# Mutating a minibinder against a BadM/Rrf2 family regulator

An arginine stands out in this binding site, a positive charge on a helix otherwise rich in leucine. The target is a BadM/Rrf2 family transcriptional regulator from Pseudomonadota, and a 94-residue minibinder meets it through the binder's second and third helices. All structures and binding effects here are computed, not measured.

Target sequence: MRLTTFTDYGLRTLLYLGPGGDRLVTIEDIAATHAISKNHLMKVVHQLGVAGYVETVRGRNGGLRLRRAPANINLGALVRATEPDF

Starting binder: MSFRDIEAELKELKKMQIDPEIRRKVRFLEILLRAAKKQIKEELKERKGLSEEARREIIRELKRRRAKVLSILLRAIIEEAIAVQRRKEREERQ

Predicted complex (target, then binder):
């Protein structure tokens, strides 16, 4: 089973945010670290938000953080949510 | 790569790394691995009437799928750790 680039970027995004807490990370920081286009990453982040994994805090000091505790992340469910074919 | 292989690699990374970001990511992956083991156990509790062989096959497949995902995350951590080490070596030569 080979995962899509979309799922790979989603997993790397979660890795960057984990294990969580109040730390906010900008999309720019994630994109720079992984050499990923900001536009592509924004699409990934949107999907993770819809699926309930991340949340965006608006404003000048805003950013991205985990919405779900690490112990409650089901990797099987995550892949099913981000892969067109399981 | 198995759960055991992943656990061994995480243990080795903890011995080597003092970078706070690497340490944080290793801790996150440890939590995800522990959660995966618990979730597999819970899924099996809901499956009754299975032969012992069928049960072993289901466990093997559930572990394989999780291990694949965890291995992707582990490789990402290792790649970052190598990059951090190479950056430190360049800075020390200057």

Residues belong to the binder unless labelled as the target's. Each design is made from, and compared with, the baseline, meaning the best binder so far.

Design 1. Predicted binding with R24G/R65G/E79R/R90A holds. G24 gives up arginine's hydrogen bonds to the backbone of target Y16 and G18, and R79 replaces a salt bridge to target R12 with a like charge. Positions 65 and 90 have little contact to lose. Relief of repulsion between R24 and target R23 may offset the losses. The starting binder remains the baseline.

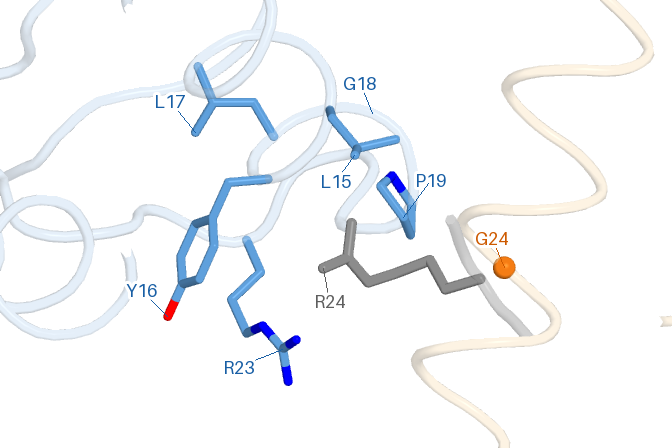
R24G near target Y16, G18, P19 and R23, with the old side chain gray, the new one orange and target residues blue. The close-ups each come from a single predicted structure, whose polar contacts are dashed; the description keeps to bonds found in a majority of the models.

Design 2. Put simply, R65K is expected to leave the binder sticking much as before. Arginine only grazes target M1 and F86, and lysine only grazes that methionine. Neither charged chain makes much use of these nonpolar neighbors, and the mutation is not kept.

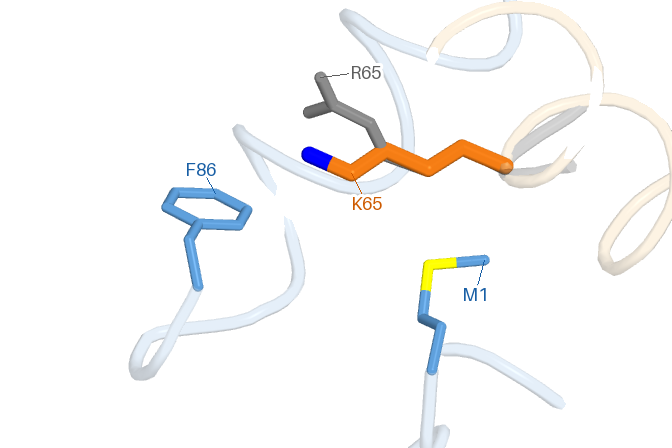
R65K beside target M1 and F86.

Design 3. Checked in silico, R65I/V69A/A76E/E79R looks like an upgrade. I65 packs against target M1, V79 and F86, where arginine made little contact, while A69 keeps valine's contacts with target L11 and L75. E76 reaches further than alanine, hydrogen bonding to target H34 and taking over the salt bridge to target R12 that position 79 loses. R24 also loses its backbone hydrogen bonds. Better nonpolar packing and the relocated acid plausibly explain the gain, though neither is isolated. All four mutations enter the baseline.

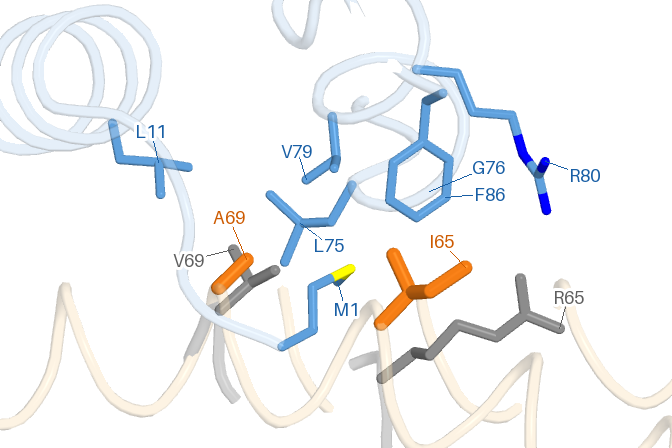
V69A and R65I among target M1, L11, L75, V79 and F86.

Design 4. Here is the call for K68A: predicted binding is up. Lysine rests against target L3, whereas alanine fits against both target M1 and L3, and I72 gains contact with target D8. A small, uncharged side chain seems to suit the target's N-terminus. A68 is carried forward.

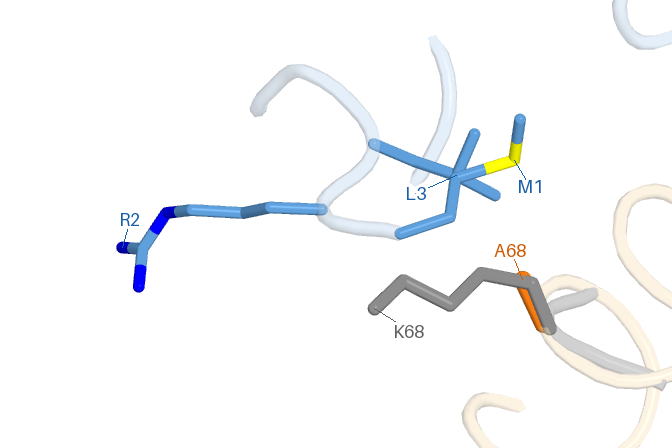
K68A beside target M1, R2 and L3.

Design 5. The computed binding outlook for I31V/A68L/A69G is strongly negative. V31 and L68 keep their predecessors' partners, but G69 loses alanine's packing against target L11 and L75. Glycine probably leaves a gap and loosens the helix, and leucine may crowd position 68. The baseline stands.

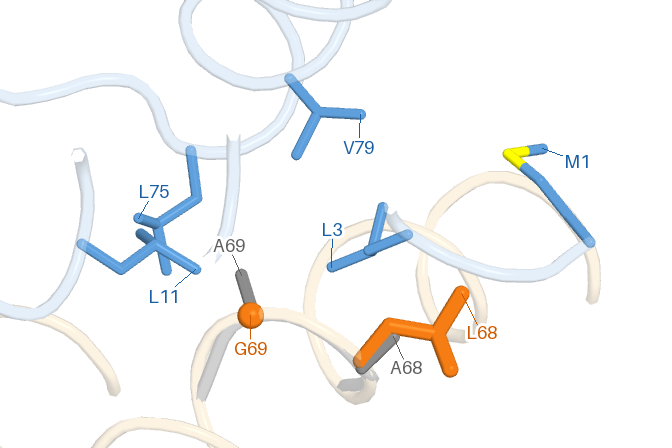
A68L and A69G with target M1, L3, L11 and L75.

Design 6. Predicted binding with R24H/F28Y/L32D/L70R worsens sharply. No reliable bound arrangement emerges, so the new contacts cannot be read. In the baseline, L32 lies against target I73 and L70 against target L75. Placing charges on that nonpolar surface is a likely cause, but the four effects cannot be separated.

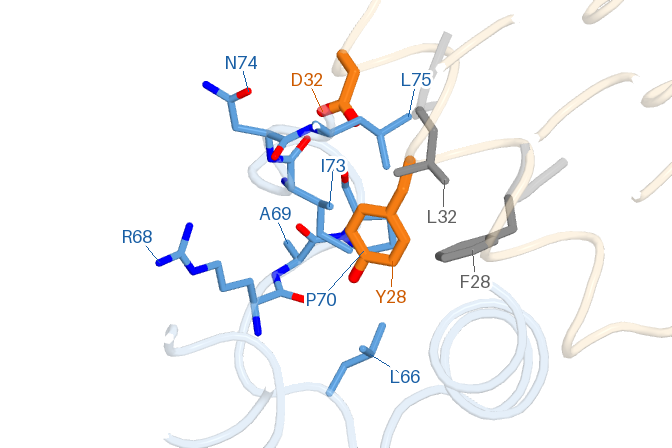
F28Y and L32D, laid onto the baseline's pose, near target L66, P70, I73 and L75.

Design 7. Put simply, L32Y/A69G/E76Q makes the modelled binder stick far less tightly. Y32 adds a hydrogen bond to the backbone of target L14, but F28 loses target L14, L15 and I73, suggesting that the tyrosine displaces it. G69 again sheds packing, and Q76 reduces the salt bridge with target R12 to a hydrogen bond. Any of these could contribute.

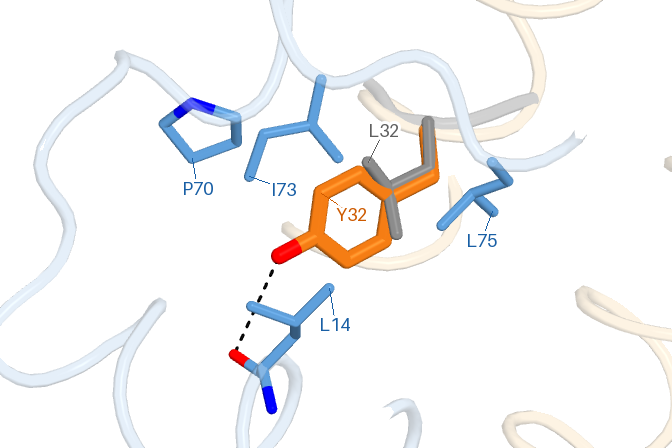
L32Y among target L14, P70, I73 and L75.

Design 8. Checked in silico, F28H/I31V/R66H looks like a downgrade. H28 hydrogen bonds to the backbone of target L14 but lacks phenylalanine's packing against target L14 and I73. H66 drops arginine's hydrogen bond to target N74, while V31 keeps the same partners. A smaller, more polar ring may be a poor fit for this largely nonpolar pocket.

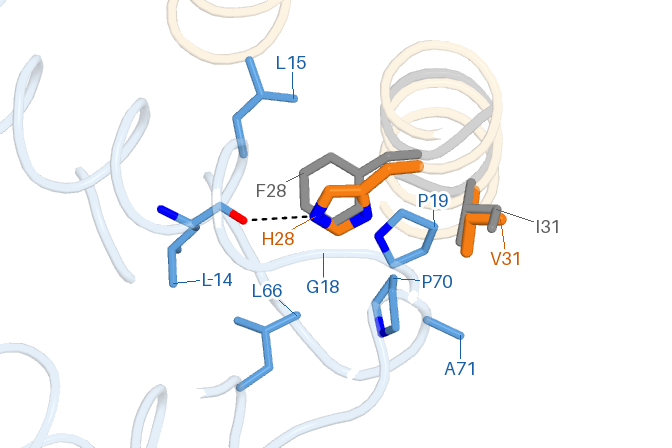
F28H and I31V with target L14, L15, P19, P70 and A71.

Design 9. The call for I31H/A35G/A69I is that predicted binding falls a long way. H31 and G35 both lose packing against target A71. I69 reaches target V79, but I65 loses that same residue, so the added bulk may just compete with a neighbor. Glycine could also weaken helix 2. The baseline is unchanged.

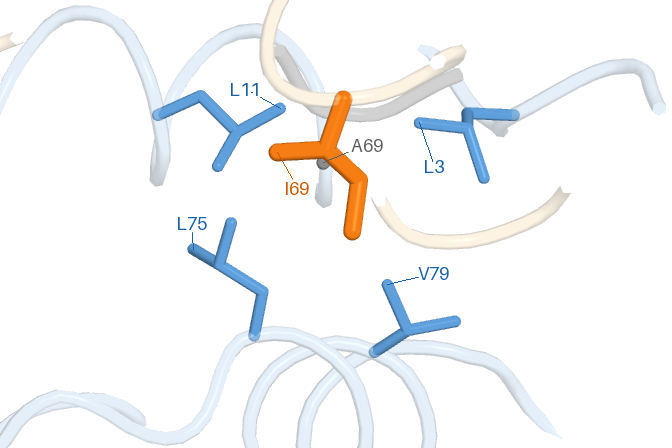
A69I among target L3, L11, L75 and V79.

Design 10. The computed binding outlook for E21D/E43L/R66M is neutral. Positions 21 and 43 have no lasting target contact before or after. M66 loses arginine's hydrogen bond to target N74 and only skims that loop, which suggests the bond is dispensable. None of the mutations is kept.

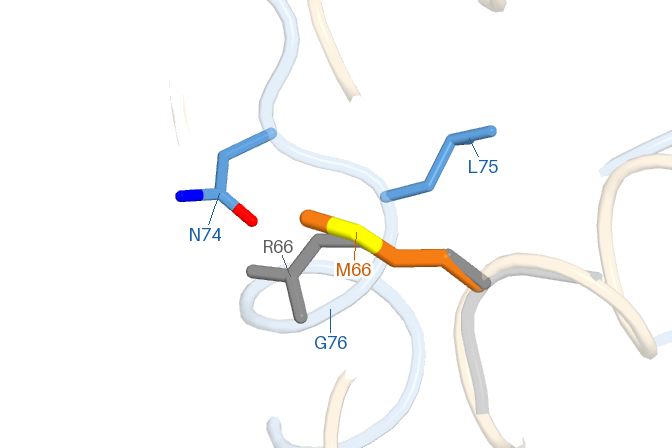
R66M beside target N74, L75 and G76.

Design 11. Predicted binding with E21R/K25M/L62E improves. E62 forms a salt bridge with target R80, where leucine had no stable partner. M25 keeps lysine's packing against target L15 and P19 without the charge, and R21 only brushes target H34. Hydrogen bonds also appear from E43 to target N74 and from E76 to target Y16. The new charge pair is an appealing explanation, though it is not tested alone. All three mutations join the baseline.

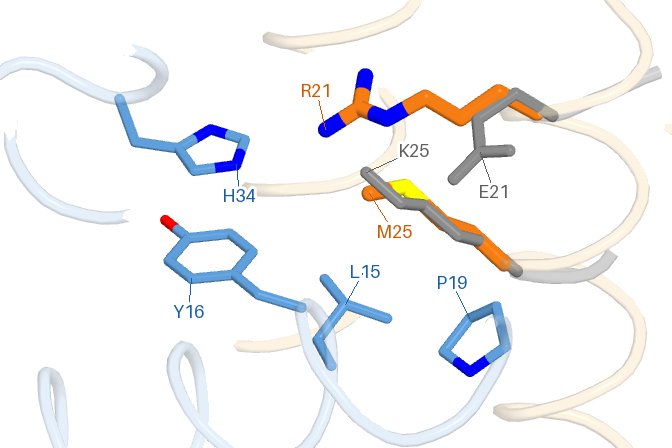
K25M and E21R near target L15, Y16, P19 and H34.

Design 12. Put simply, E61V leaves the predicted grip about the same. Glutamate makes only glancing contact with target M1, and valine has no steady partner, so the position appears peripheral. The hydrogen bond from E43 to target N74 disappears without evident cost. The baseline keeps E61.

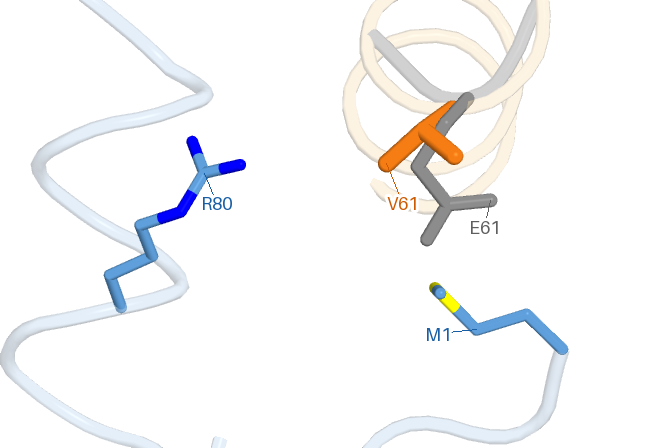
E61V near target M1 and R80.

Design 13. Checked in silico, L73M looks like a wash. Methionine covers target L11 and L15 just as leucine does, and F28 regains target I73. This patch seems to accept either nonpolar chain, and L73 stays.

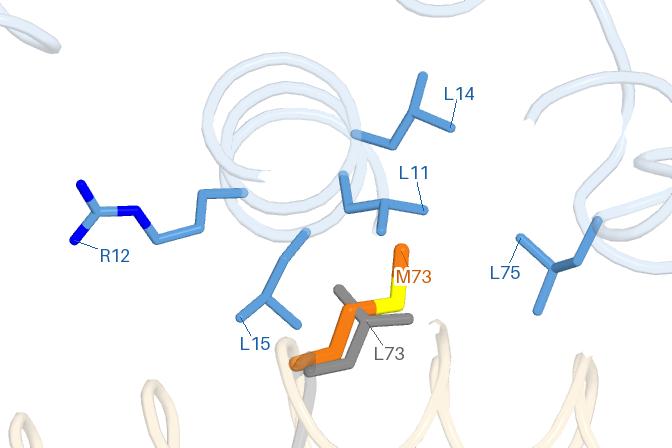
L73M among target L11, L14, L15 and L75.

Design 14. Here is the call for R21I/I65S/A68Q/E76D: predicted binding is sharply down. S65 abandons target M1, V79 and F86, and Q68 has only a faint hold on target M1 and L3. The shorter D76 keeps the salt bridge to target R12 but loses target Y16. Position 21 has little to lose. Stripping nonpolar contact from around the target's N-terminus probably accounts for part of the drop.

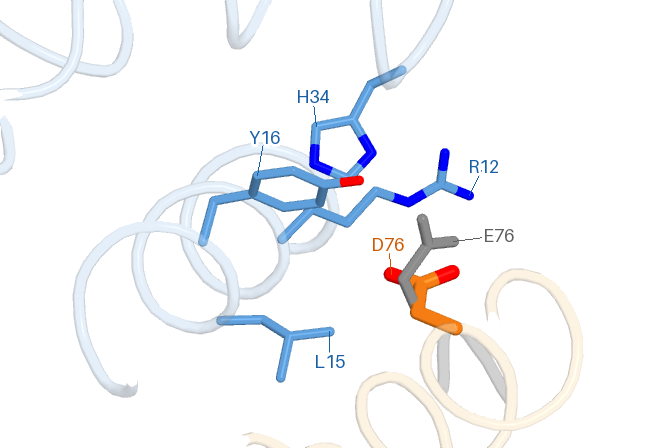
E76D with target R12, L15, Y16 and H34.

Design 15. The computed binding outlook for E43D/A68V/E76K is negative. K76 sets a positive charge beside target R12, losing both the salt bridge and the hydrogen bond to target Y16. D43 no longer reaches target N74, while V68 keeps alanine's partners. The charge reversal is the most obvious suspect, although extra bulk at position 68 may also matter.

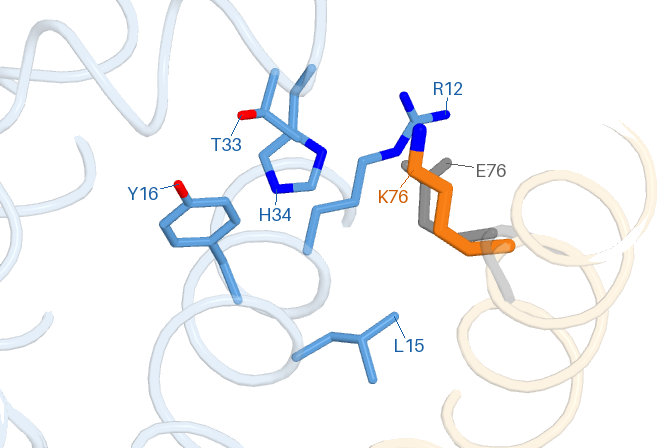
E76K with target R12, L15, Y16 and H34.

Design 16. Predicted binding with A68N worsens. Asparagine still lies against target L3, but exchanges packing against target M1 for a hydrogen bond to its backbone. That bond apparently does not repay the cost of fitting a larger, polar group here.

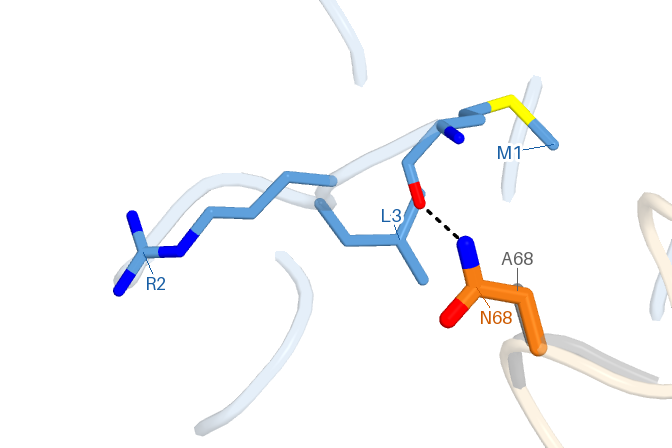
A68N beside target M1, R2 and L3.

Design 17. Put simply, F28Y/Q39A/E62K is expected to make the binder stick far less tightly. Y28 preserves the ring's packing and adds a hydrogen bond to the backbone of target L14. However, A39 loses glutamine's bond to the backbone of target I73, and K62 turns the salt bridge with target R80 into a like-charge pairing. The contacts point toward those losses, without clearing the tyrosine.

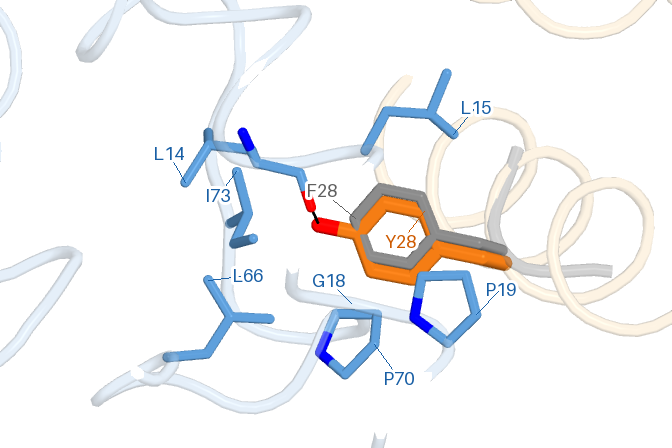
F28Y among target L14, L15, G18, P19, L66 and P70.

Design 18. Checked in silico, A68K looks like a downgrade. Lysine still contacts target M1 and L3, but R64 loses target M1 and I72 loses target D8. This mirrors design 4 and suggests that a long chain here keeps its neighbors from settling onto the target.

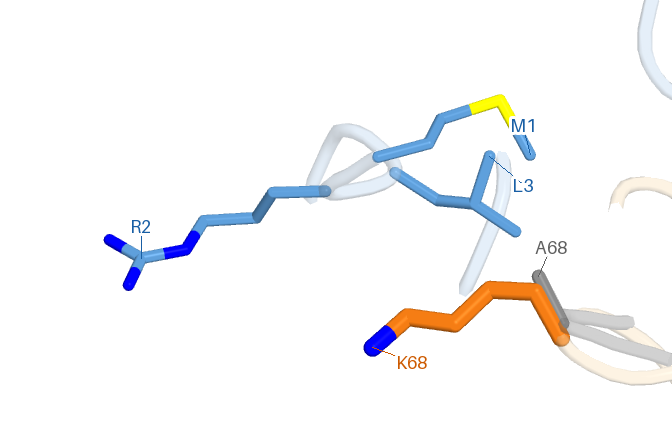
A68K beside target M1, R2 and L3.

Design 19. The computed binding outlook for A36S/R64E/L73M/E80L is neutral. S36 comes just within reach of target L75, and M73 adds packing against it. E64 touches target M1 as arginine does, despite the opposite charge, and L80 loses the hydrogen bond to target H34. These effects may be small or may cancel, and the baseline stands.

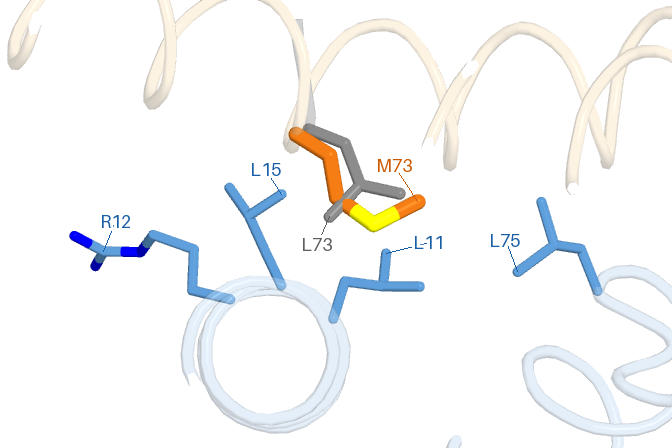
L73M with target L11, R12, L15 and L75.

The best binder overall is design 11, which carries E21R/K25M/L62E/R65I/K68A/V69A/A76E/E79R relative to the start. It is predicted to bind far better than the starting binder, and its interface is modelled with confidence.

Final binder: MSFRDIEAELKELKKMQIDPRIRRMVRFLEILLRAAKKQIKEELKERKGLSEEARREIIREEKRIRAAALSILLREIIREAIAVQRRKEREERQ

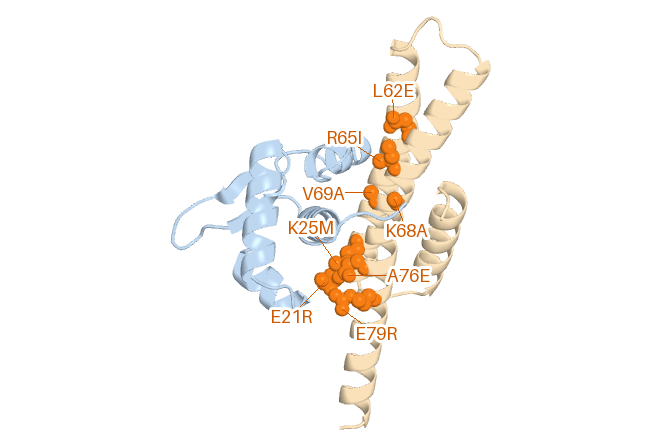
The final complex, with the target pale blue, the binder pale orange and side chains that differ from the start as orange spheres.

For this target, the predictions favor a closely fitted nonpolar face with acids at its edges. On helix 2, they favor phenylalanine at 28, between target L14, L15, P19 and P70. I31, L32 and A35 line the adjoining target loop, and Q39 hydrogen bonds to its backbone. On helix 3, they favor a nonpolar chain such as isoleucine at 65, alanine at 68 and 69, leucine at 70, and leucine or methionine at 73. Glutamates at 62 and 76 pair with target R80 and R12, respectively. The preference for A68 is the best supported, because single mutations isolate it, while most of the others are inferred from combinations.

The predictions disfavor larger side chains at 68. They also disfavor designs with glycine or isoleucine at 69, charges at 32 and 70, serine at 65, or lysine at 62 or 76. A new hydrogen bond tends to be a poor trade when it comes at the expense of existing packing.